Interviewer: What is the starting design, and how does it sit?

Designer: It is a nanobody against a double-stranded DNA-binding domain protein from Candidatus Micrarchaeota, with its three CDR loops lying across a mostly helical surface. Every structure and binding outcome here is computed, not measured.

Interviewer: The target sequence is: MSEEEELEQIKKKKLEAKKANEQLKATLRVALEEGAYNRIMNVAVANEELYLTAAKNVLVYYKRTGRKMNEVDLLSLLRAIKEQTETKTTITFHKK

The starting nanobody is: QVQLAESGGGLVQAGGSLRLSCAASGRTSFILAMGWFRQAPGKERDFVAGIMVGSGNTYYADSVKGRFTITRDNYKNTLYLQMDSLKPEDTAVYYCKGEIPFNLDGGSKEVWGQGTLVTVSS

Structure prediction before any mutation:
């Protein structure tokens, strides 16, 4: 593979990622009530991994139900995701 | 790991009532939402009712609105479906479903109970 072909593939991947990120934000604006949208955008600044995981869960819920998630339910989602992550790191202490 | 166990199904006359229960056990703090689905003979599994654990918001299929009531006892981790004014068309196997958040590597986790048969006779 030539150097020019490698650079073109990298450029294409970056464009696709940027487009996907903008589409994600646009879909989240539709899939969340205003309070929840503001909350998840704050998460995006502070913790990208938590943001992406929560966003994907929000989209699955919206696609399945056609209903927006409110801030209370988003907070419940965030707590559950964080607890799952913390359980993996402390599995021997909290595993039953 | 979350396990769901349904009970309360049976045979009932049209116009009658039944109450289904779904006991959740294991890591129930992971549950985001719970719901009831049903599958009639020869048909696909259809949504009946759902509840968001956090807000308590409830949702119903049009075919059961006003007749069925979904509730959840947070202390017992038990989901209920009160079914009133039952019709022969409500005959189906009823399944309890729990939704658990997933990480970026996977799809949504759905946990299903074994199902409980409801038969409504005329």
């Amino acid at each position: 593979m030539s150097e020019e072909e490698e650079l073109e593939q990298i450029k294409k991947k970056k464009l696709e990622a940027k487009k996907a990120n903008e589409q994600l934000k646009a879909t989240l604006r539709v899939a969340l009530e205003e309070g929840a949208y503001n909350r998840i955008m704050n998460v995006a600044v502070a913790n990208e991994e938590l943001y992406l995981t929560a966003a994907k869960n929000v989209l699955v819920y919206y696609k399945r139900t056609g209903r927006k998630m409110n801030e209370v339910d988003l907070l419940s989602l965030l707590r559950a995701i964080k607890e799952q992550t913390e359980t993996k790191t402390t599995i021997t202490f909290h595993k039953k | 790991q979350v396990q769901l166990a349904e009970s309360g199904g049976g045979l009932v006359q049209a116009g009658g009532s039944l109450r289904l229960s779904c006991a959740a056990s294991g890591r129930t703090s992971f549950i985001l939402a719970m719901g009831w689905f049903r599958q009639a003979p020869g048909k696909e599994r259809d949504f009946v009712a759902g509840i968001m654990v956090g807000s308590g918001n409830t949702y119903y299929a049009d075919s059961v609105k006003g007749r069925f009531t979904i509730t959840r006892d947070n202390y017992k981790n038990t989901l209920y479906l009160q079914m009133d004014s039952l019709k022969p068309e409500d005959t189906a196997v009823y399944y309890c479903k729990g939704e658990i958040p997933f990480n970026l590597d996977g799809g949504s986790k759905e946990v299903w109970g074994q199902g409980t048969l409801v038969t409504v006779s005329s």

Numbering sequentially along each chain, rather than by an antibody scheme, what touches what?

Designer: The binder's CDR1 reaches target L77, E83, Q84 and T87, while CDR2 meets Y61, R67, V72 and D73. CDR3 spans the target from T53, K56, N57 and V60 across to L77, A80 and Q84, and forms a salt bridge with R64. Each trial alters the best design so far, called the parent.

Interviewer: The first trial makes S to T at position 29 and E to V at position 99. The serine hydrogen-bonds to target E83, and the glutamate pairs with target R64. Is the predicted binding weaker?

Designer: Yes, it is predicted to be much weaker, with no reliable placement on the target. Losing the salt bridge is a plausible cause, but the two substitutions can't be separated. The parent stays.

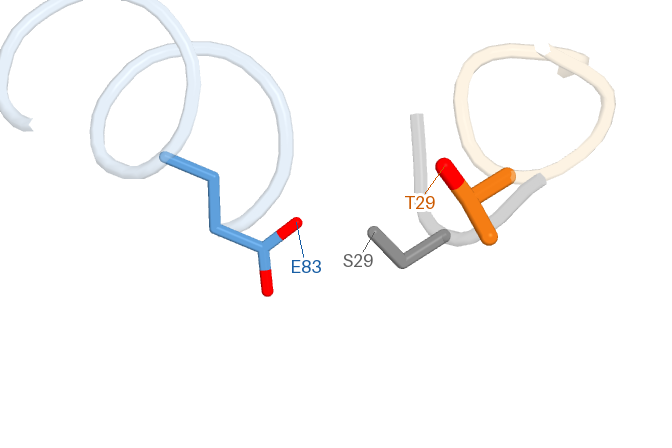
S to T at position 29 near target E83, with the old side chain gray, the new one orange and target residues blue. Here and below, any dashes link polar atoms that lie close in one sampled model; the text follows the consensus of the predictions, so the two can differ.

Interviewer: Next come F to I at position 30, which rests against target E83 and Q84, and G to R at position 56, which has no lasting contact. Do they improve binding?

Designer: Yes, in the prediction, and both are carried forward. Isoleucine keeps those contacts and adds target A80, while the arginine finds no steady partner. Binder P101 gains target I81 but loses its backbone hydrogen bond to Q84. The smaller hydrophobe may fit the helix more closely, though neither substitution earns the credit alone.

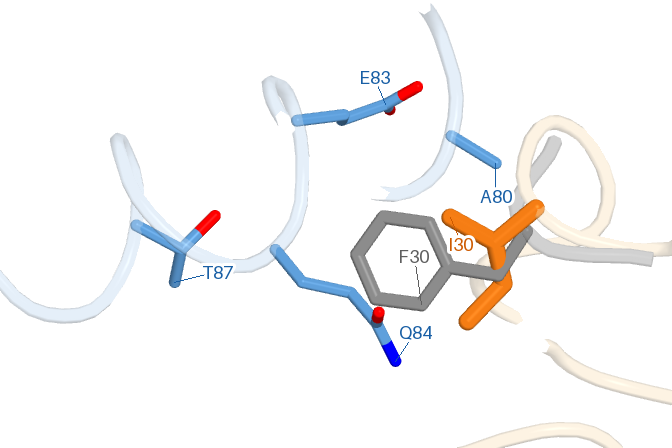
F to I at position 30, with target A80, E83, Q84 and T87.

Interviewer: Is I to K at position 30, against target A80, E83 and Q84, likely to strengthen binding?

Designer: No, it is predicted to weaken it greatly, and no dependable bound arrangement emerges. Although E83 offers an opposite charge, this spot seems to need a nonpolar side chain. The isoleucine stays.

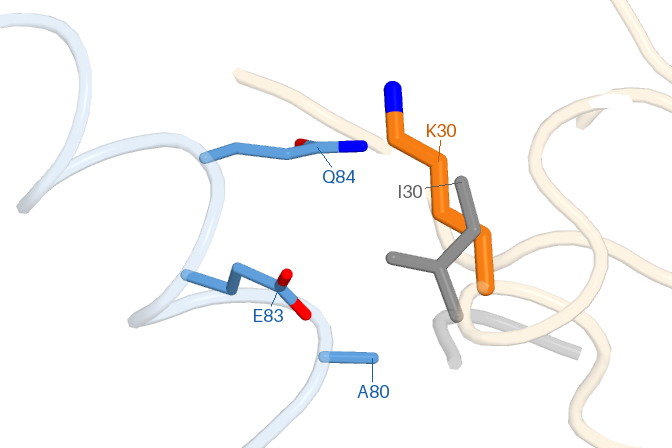
I to K at position 30, with target A80, E83 and Q84.

Interviewer: Binder P101 nestles against target L77, A80 and I81. Does P to T at position 101 make a weaker binder?

Designer: Yes, far weaker by prediction, so the parent stands. The model can't place this variant with confidence. Threonine's branched, hydroxyl-bearing side chain probably suits that tight, greasy patch poorly.

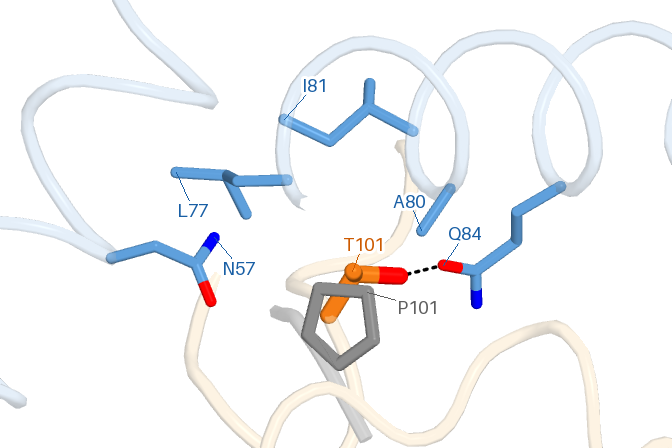
P to T at position 101, with target N57, L77, A80, I81 and Q84.

Interviewer: Binder N103 only grazes target T53 and Q84. Does N to T at position 103 improve binding?

Designer: Yes, the computed binding improves, and this becomes the parent. Threonine settles against Q84, binder P101 regains its backbone hydrogen bond to that residue, and binder L32 picks up target S76. A compact, branched side chain may help seat the loop.

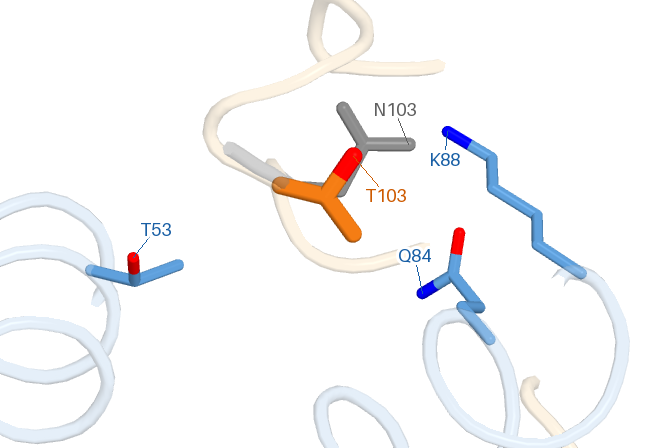
N to T at position 103, with target T53, Q84 and K88.

Interviewer: Now take S to R at position 29 with T to F at position 103. The old residues touch target E83 and Q84, respectively. Is the predicted binding stronger?

Designer: No, it is expected to be weaker, and neither is kept. Arginine forms a salt bridge with E83, and phenylalanine covers target Q84, T85 and K88. But the two contacts just gained by binder P101 and L32 disappear. The added bulk may shift the loops, though either residue could be responsible.

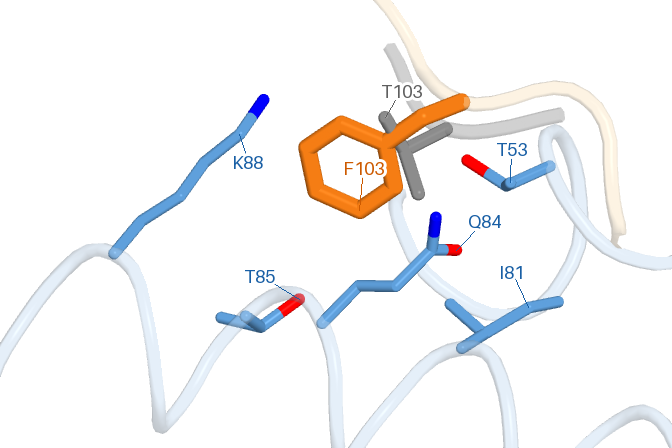
T to F at position 103, with target T53, I81, Q84, T85 and K88.

Interviewer: What about S to I at position 29, again the partner of target E83, with Y to R at position 59, which lies against target R67? Is that weaker?

Designer: Yes, the prediction is far weaker, with no trustworthy binding geometry, so both are dropped. Isoleucine can't make the serine's hydrogen bond, and arginine would face another positive charge. Either could do the damage.

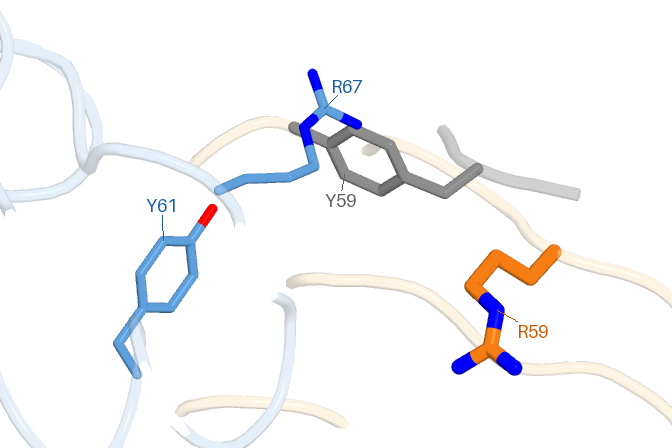
Y to R at position 59, with target Y61 and R67.

Interviewer: Binder G54 just brushes target V72, D73 and S76. Does G to T at position 54 improve binding?

Designer: No, the modelled binding gets worse, and glycine stays. Threonine touches V72 and hydrogen-bonds to S76, and binder Y59 reaches target T65, but binder S55 loses V72. This turn may have little room for a side chain, even one that makes contacts.

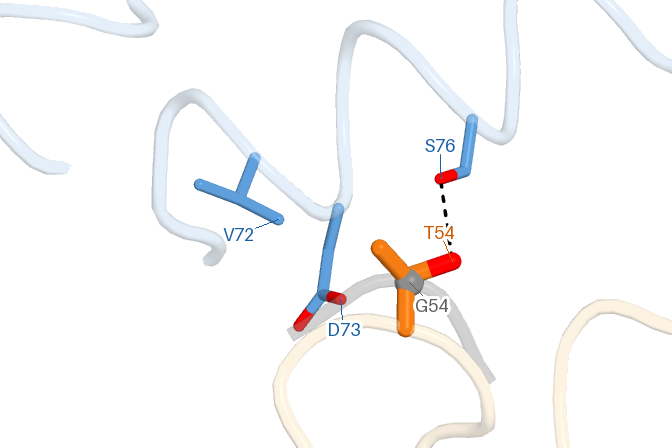
G to T at position 54, with target V72, D73 and S76.

Interviewer: Is L to F at position 32, which leans on target S76 and L77, likely to strengthen binding?

Designer: Yes, that is the prediction, and it joins the parent. The ring keeps L77 and reaches target Y61 and M69, apparently filling a hydrophobic hollow more fully. At the edges, binder L104 trades target E49 for L52, while binder I30 loses target E83 and binder T103 loses Q84.

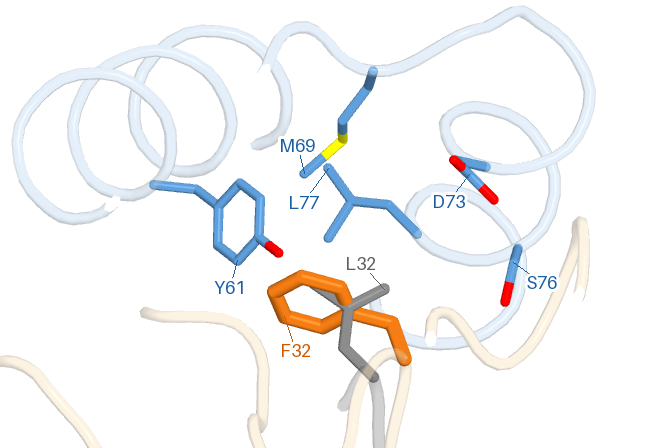
L to F at position 32, with target Y61, M69, D73, S76 and L77.

Interviewer: Next are R to T at position 27 and K to D at position 97. The arginine hydrogen-bonds to the backbone of target E83, and the lysine sits near the like-charged target R64. Do they weaken binding?

Designer: Yes, the expected binding is much weaker, and the parent is unchanged. Threonine has no stable contact, but aspartate forms a salt bridge with R64 and a few contacts appear elsewhere, so the contacts don't explain a loss this large. An aspartate so near binder E99 might unsettle the loop, but that is conjecture.

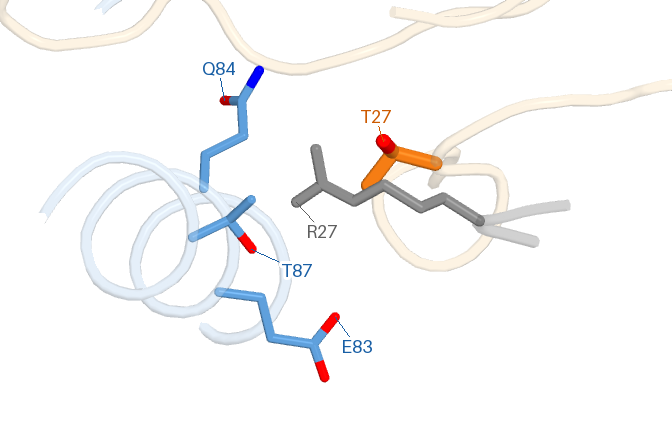
R to T at position 27, with target E83, Q84 and T87.

Interviewer: Consider S to K at position 29 with P to A at position 101. Here the serine hydrogen-bonds to target R79 and E83, and the proline touches target L77, A80, I81 and Q84. Does binding improve?

Designer: Yes, it is predicted to, and both go forward. Lysine lies along E83 without a salt bridge. Alanine keeps A80 and I81, and its backbone hydrogen-bonds to Q84. Binder R27 also bonds to Q84, binder I30 recovers E83, and binder L104 gains target K56. Being small and nonpolar, alanine may fit where threonine didn't, but the gain belongs to the pair.

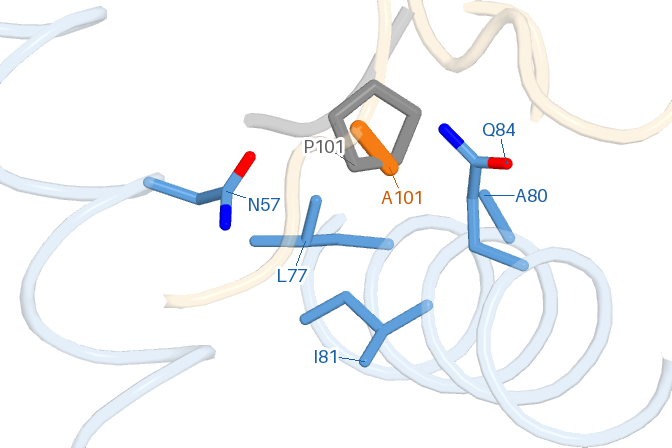
P to A at position 101, with target N57, L77, A80, I81 and Q84.

Interviewer: Binder L104 sits against target L52, T53 and K56. Is L to F at position 104 likely to strengthen binding?

Designer: No, it is expected to be neutral, so leucine stays. The ring leaves those residues and only skims target K88. Meanwhile binder T103 regains target Q84, and binder D105 pairs with target K56. The loop seems able to rearrange and compensate.

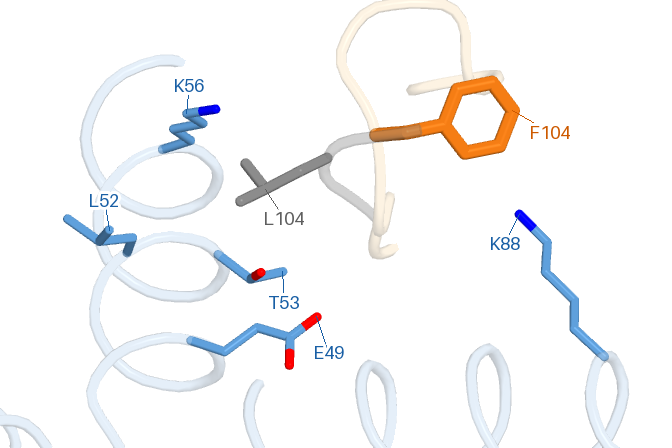
L to F at position 104, with target E49, L52, T53, K56 and K88.

Interviewer: Now we have G to K at position 54 and S to M at position 55. The glycine skirts target V72, D73 and S76, while the serine touches V72 and hydrogen-bonds to D73 through backbone and side chain. Is this a weaker binder?

Designer: Yes, weaker in the model, and it is set aside. Lysine hardly reaches target L75 and S76, and methionine holds nothing steadily. The binder's own N57 bonds to D73 instead, apparently too little to make up for crowding the turn, losing the serine, or both.

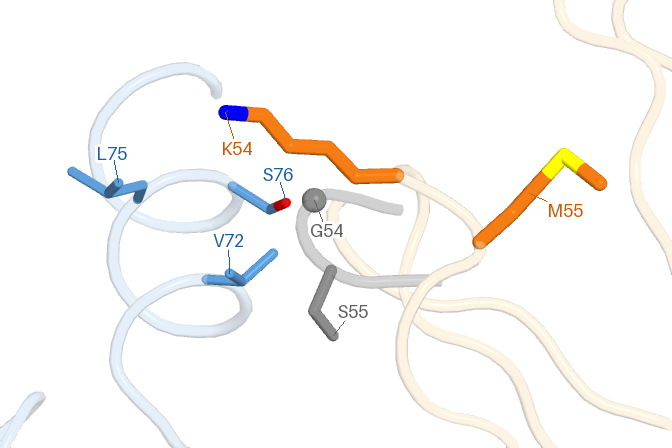
S to M at position 55 and G to K at position 54, with the old binder laid onto the new pose beside target V72, L75 and S76.

Interviewer: Binder D105 has a salt bridge with target K88. Does D to Y at position 105 improve binding?

Designer: No, the prediction is roughly neutral, and aspartate remains. Tyrosine makes only a glancing contact with target E49. The bridge probably contributes little, as is common for charge pairs exposed to water.

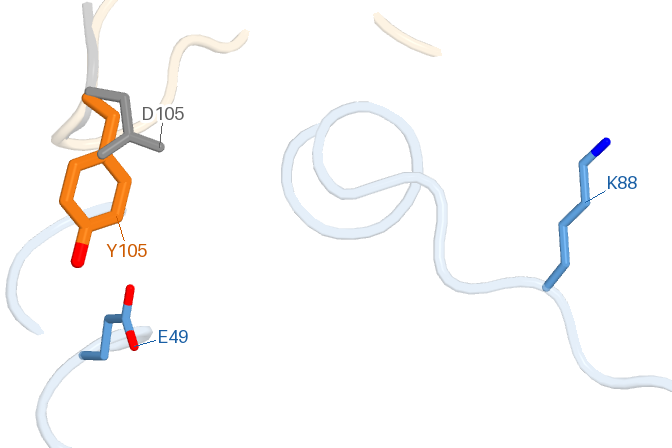
D to Y at position 105, with target E49 and K88.

Interviewer: Is F to S at position 32, among target Y61, M69 and L77, likely to strengthen binding?

Designer: No, the computed binding weakens sharply, so phenylalanine stays. Serine keeps no lasting contact, and binder F47, E99 and K109 lose their packing against target R67, Y61 and V60, respectively. Emptying the hollow seems to loosen the surrounding interface too.

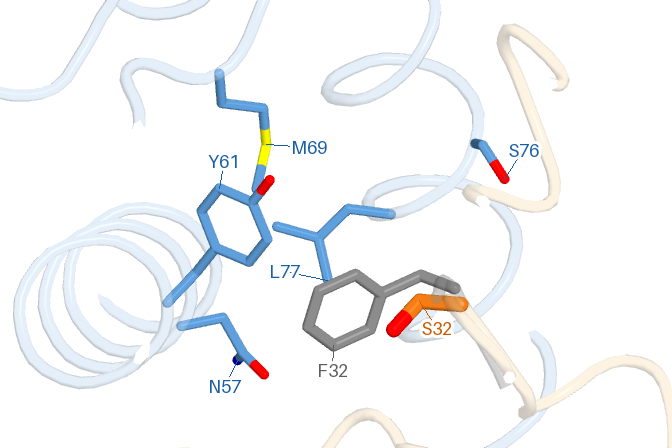
F to S at position 32, with target N57, Y61, M69, S76 and L77.

Interviewer: Binder R27 hydrogen-bonds to target Q84. Does R to Q at position 27 weaken binding?

Designer: Not weaker, just equivalent by prediction, and the parent is retained. Glutamine lightly brushes target Q84 and T87, and binder K109 loses a backbone hydrogen bond to target R64. Neither lost bond appears essential here.

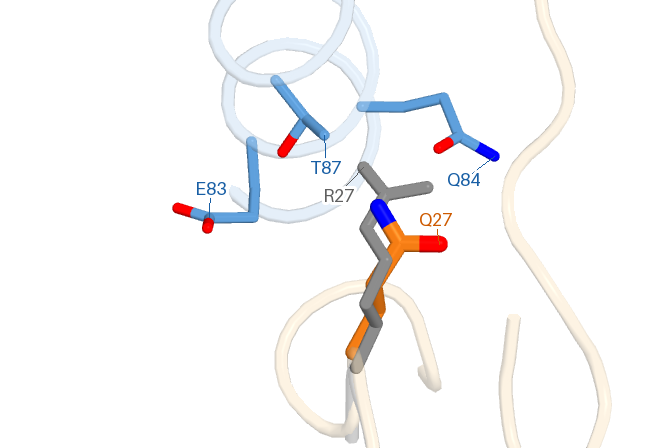
R to Q at position 27, with target E83, Q84 and T87.

Interviewer: Does G to V at position 54, beside target V72, D73 and S76, improve binding?

Designer: No, the computed binding is worse, so glycine is kept. Valine touches S76, but binder S55 loses its backbone bond to D73, binder M52 loses target Y61, and binder I30 loses target E83. Polar or nonpolar, a side chain here seems to displace its neighbors.

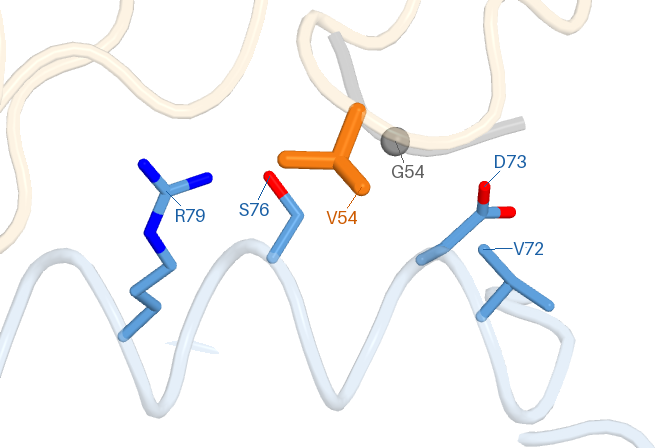
G to V at position 54, with target V72, D73, S76 and R79.

Interviewer: Take G to H at position 54, in that same turn, with F to Y at position 102. The phenylalanine covers target K56, N57 and V60, and its backbone bonds to N57. Are they expected to strengthen binding?

Designer: No, the predicted binding is far weaker, and neither is adopted. Histidine contacts target S76 and bonds to it through the backbone. Tyrosine keeps K56 and the bond to N57, but no longer lies against N57 or V60. Binder S55 loses its backbone bond to target D73, binder R27 loses Q84, and binder L104 loses K56. Crowding at 54 fits the other trials, so the tyrosine's share is uncertain.

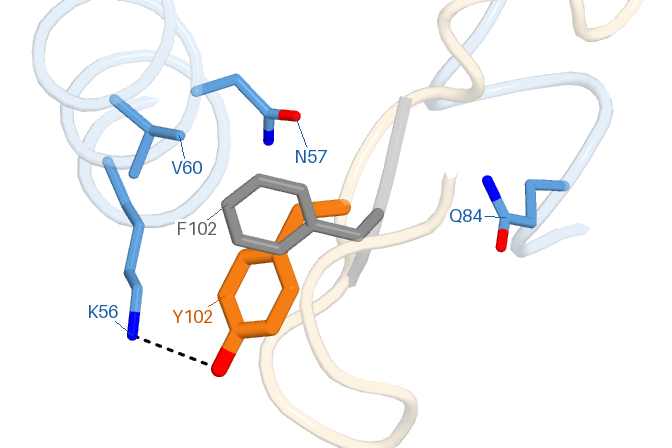
F to Y at position 102, with target K56, N57, V60 and Q84.

Interviewer: Which design comes out best overall?

Designer: The one carrying K29, I30, F32, R56, A101 and T103. It is predicted to bind far better than the start, with a confidently modelled interface. Its sequence is: QVQLAESGGGLVQAGGSLRLSCAASGRTKIIFAMGWFRQAPGKERDFVAGIMVGSRNTYYADSVKGRFTITRDNYKNTLYLQMDSLKPEDTAVYYCKGEIAFTLDGGSKEVWGQGTLVTVSS

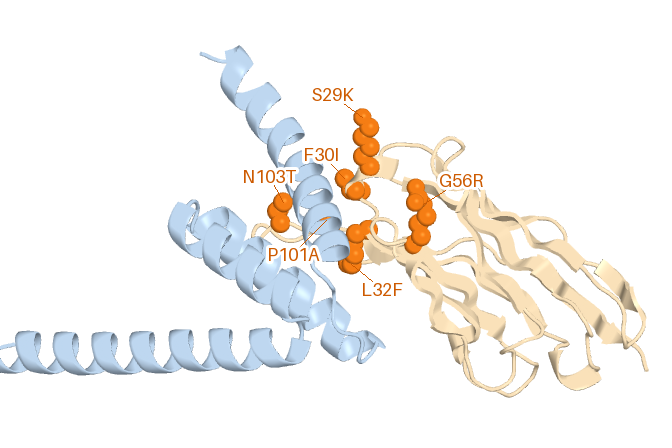
The whole final complex, with the target pale blue, the binder pale orange and side chains that differ from the start as orange spheres.

Interviewer: What does this target want from a binder?

Designer: The predictions favor a close-fitting nonpolar center: an aromatic ring at binder position 32 against target Y61, M69 and L77, a hydrophobe at 30 beside target E83 and Q84, and a small nonpolar residue at 101 against target A80 and I81. They also favor threonine over asparagine at 103, and glycine at 54, where it seems to let binder S55 grip target D73. The best design keeps binder F102 on target V60, Y59 on R67 and E99 paired with R64, though none of these is tested alone. Binder positions 27, 104 and 105 tolerate some change.

The substitutions to avoid, by these predictions, are lysine at 30, serine at 32, threonine at 101 and added bulk at 54. A new salt bridge or hydrogen bond is no guarantee of better predicted binding, especially when it costs neighboring contacts.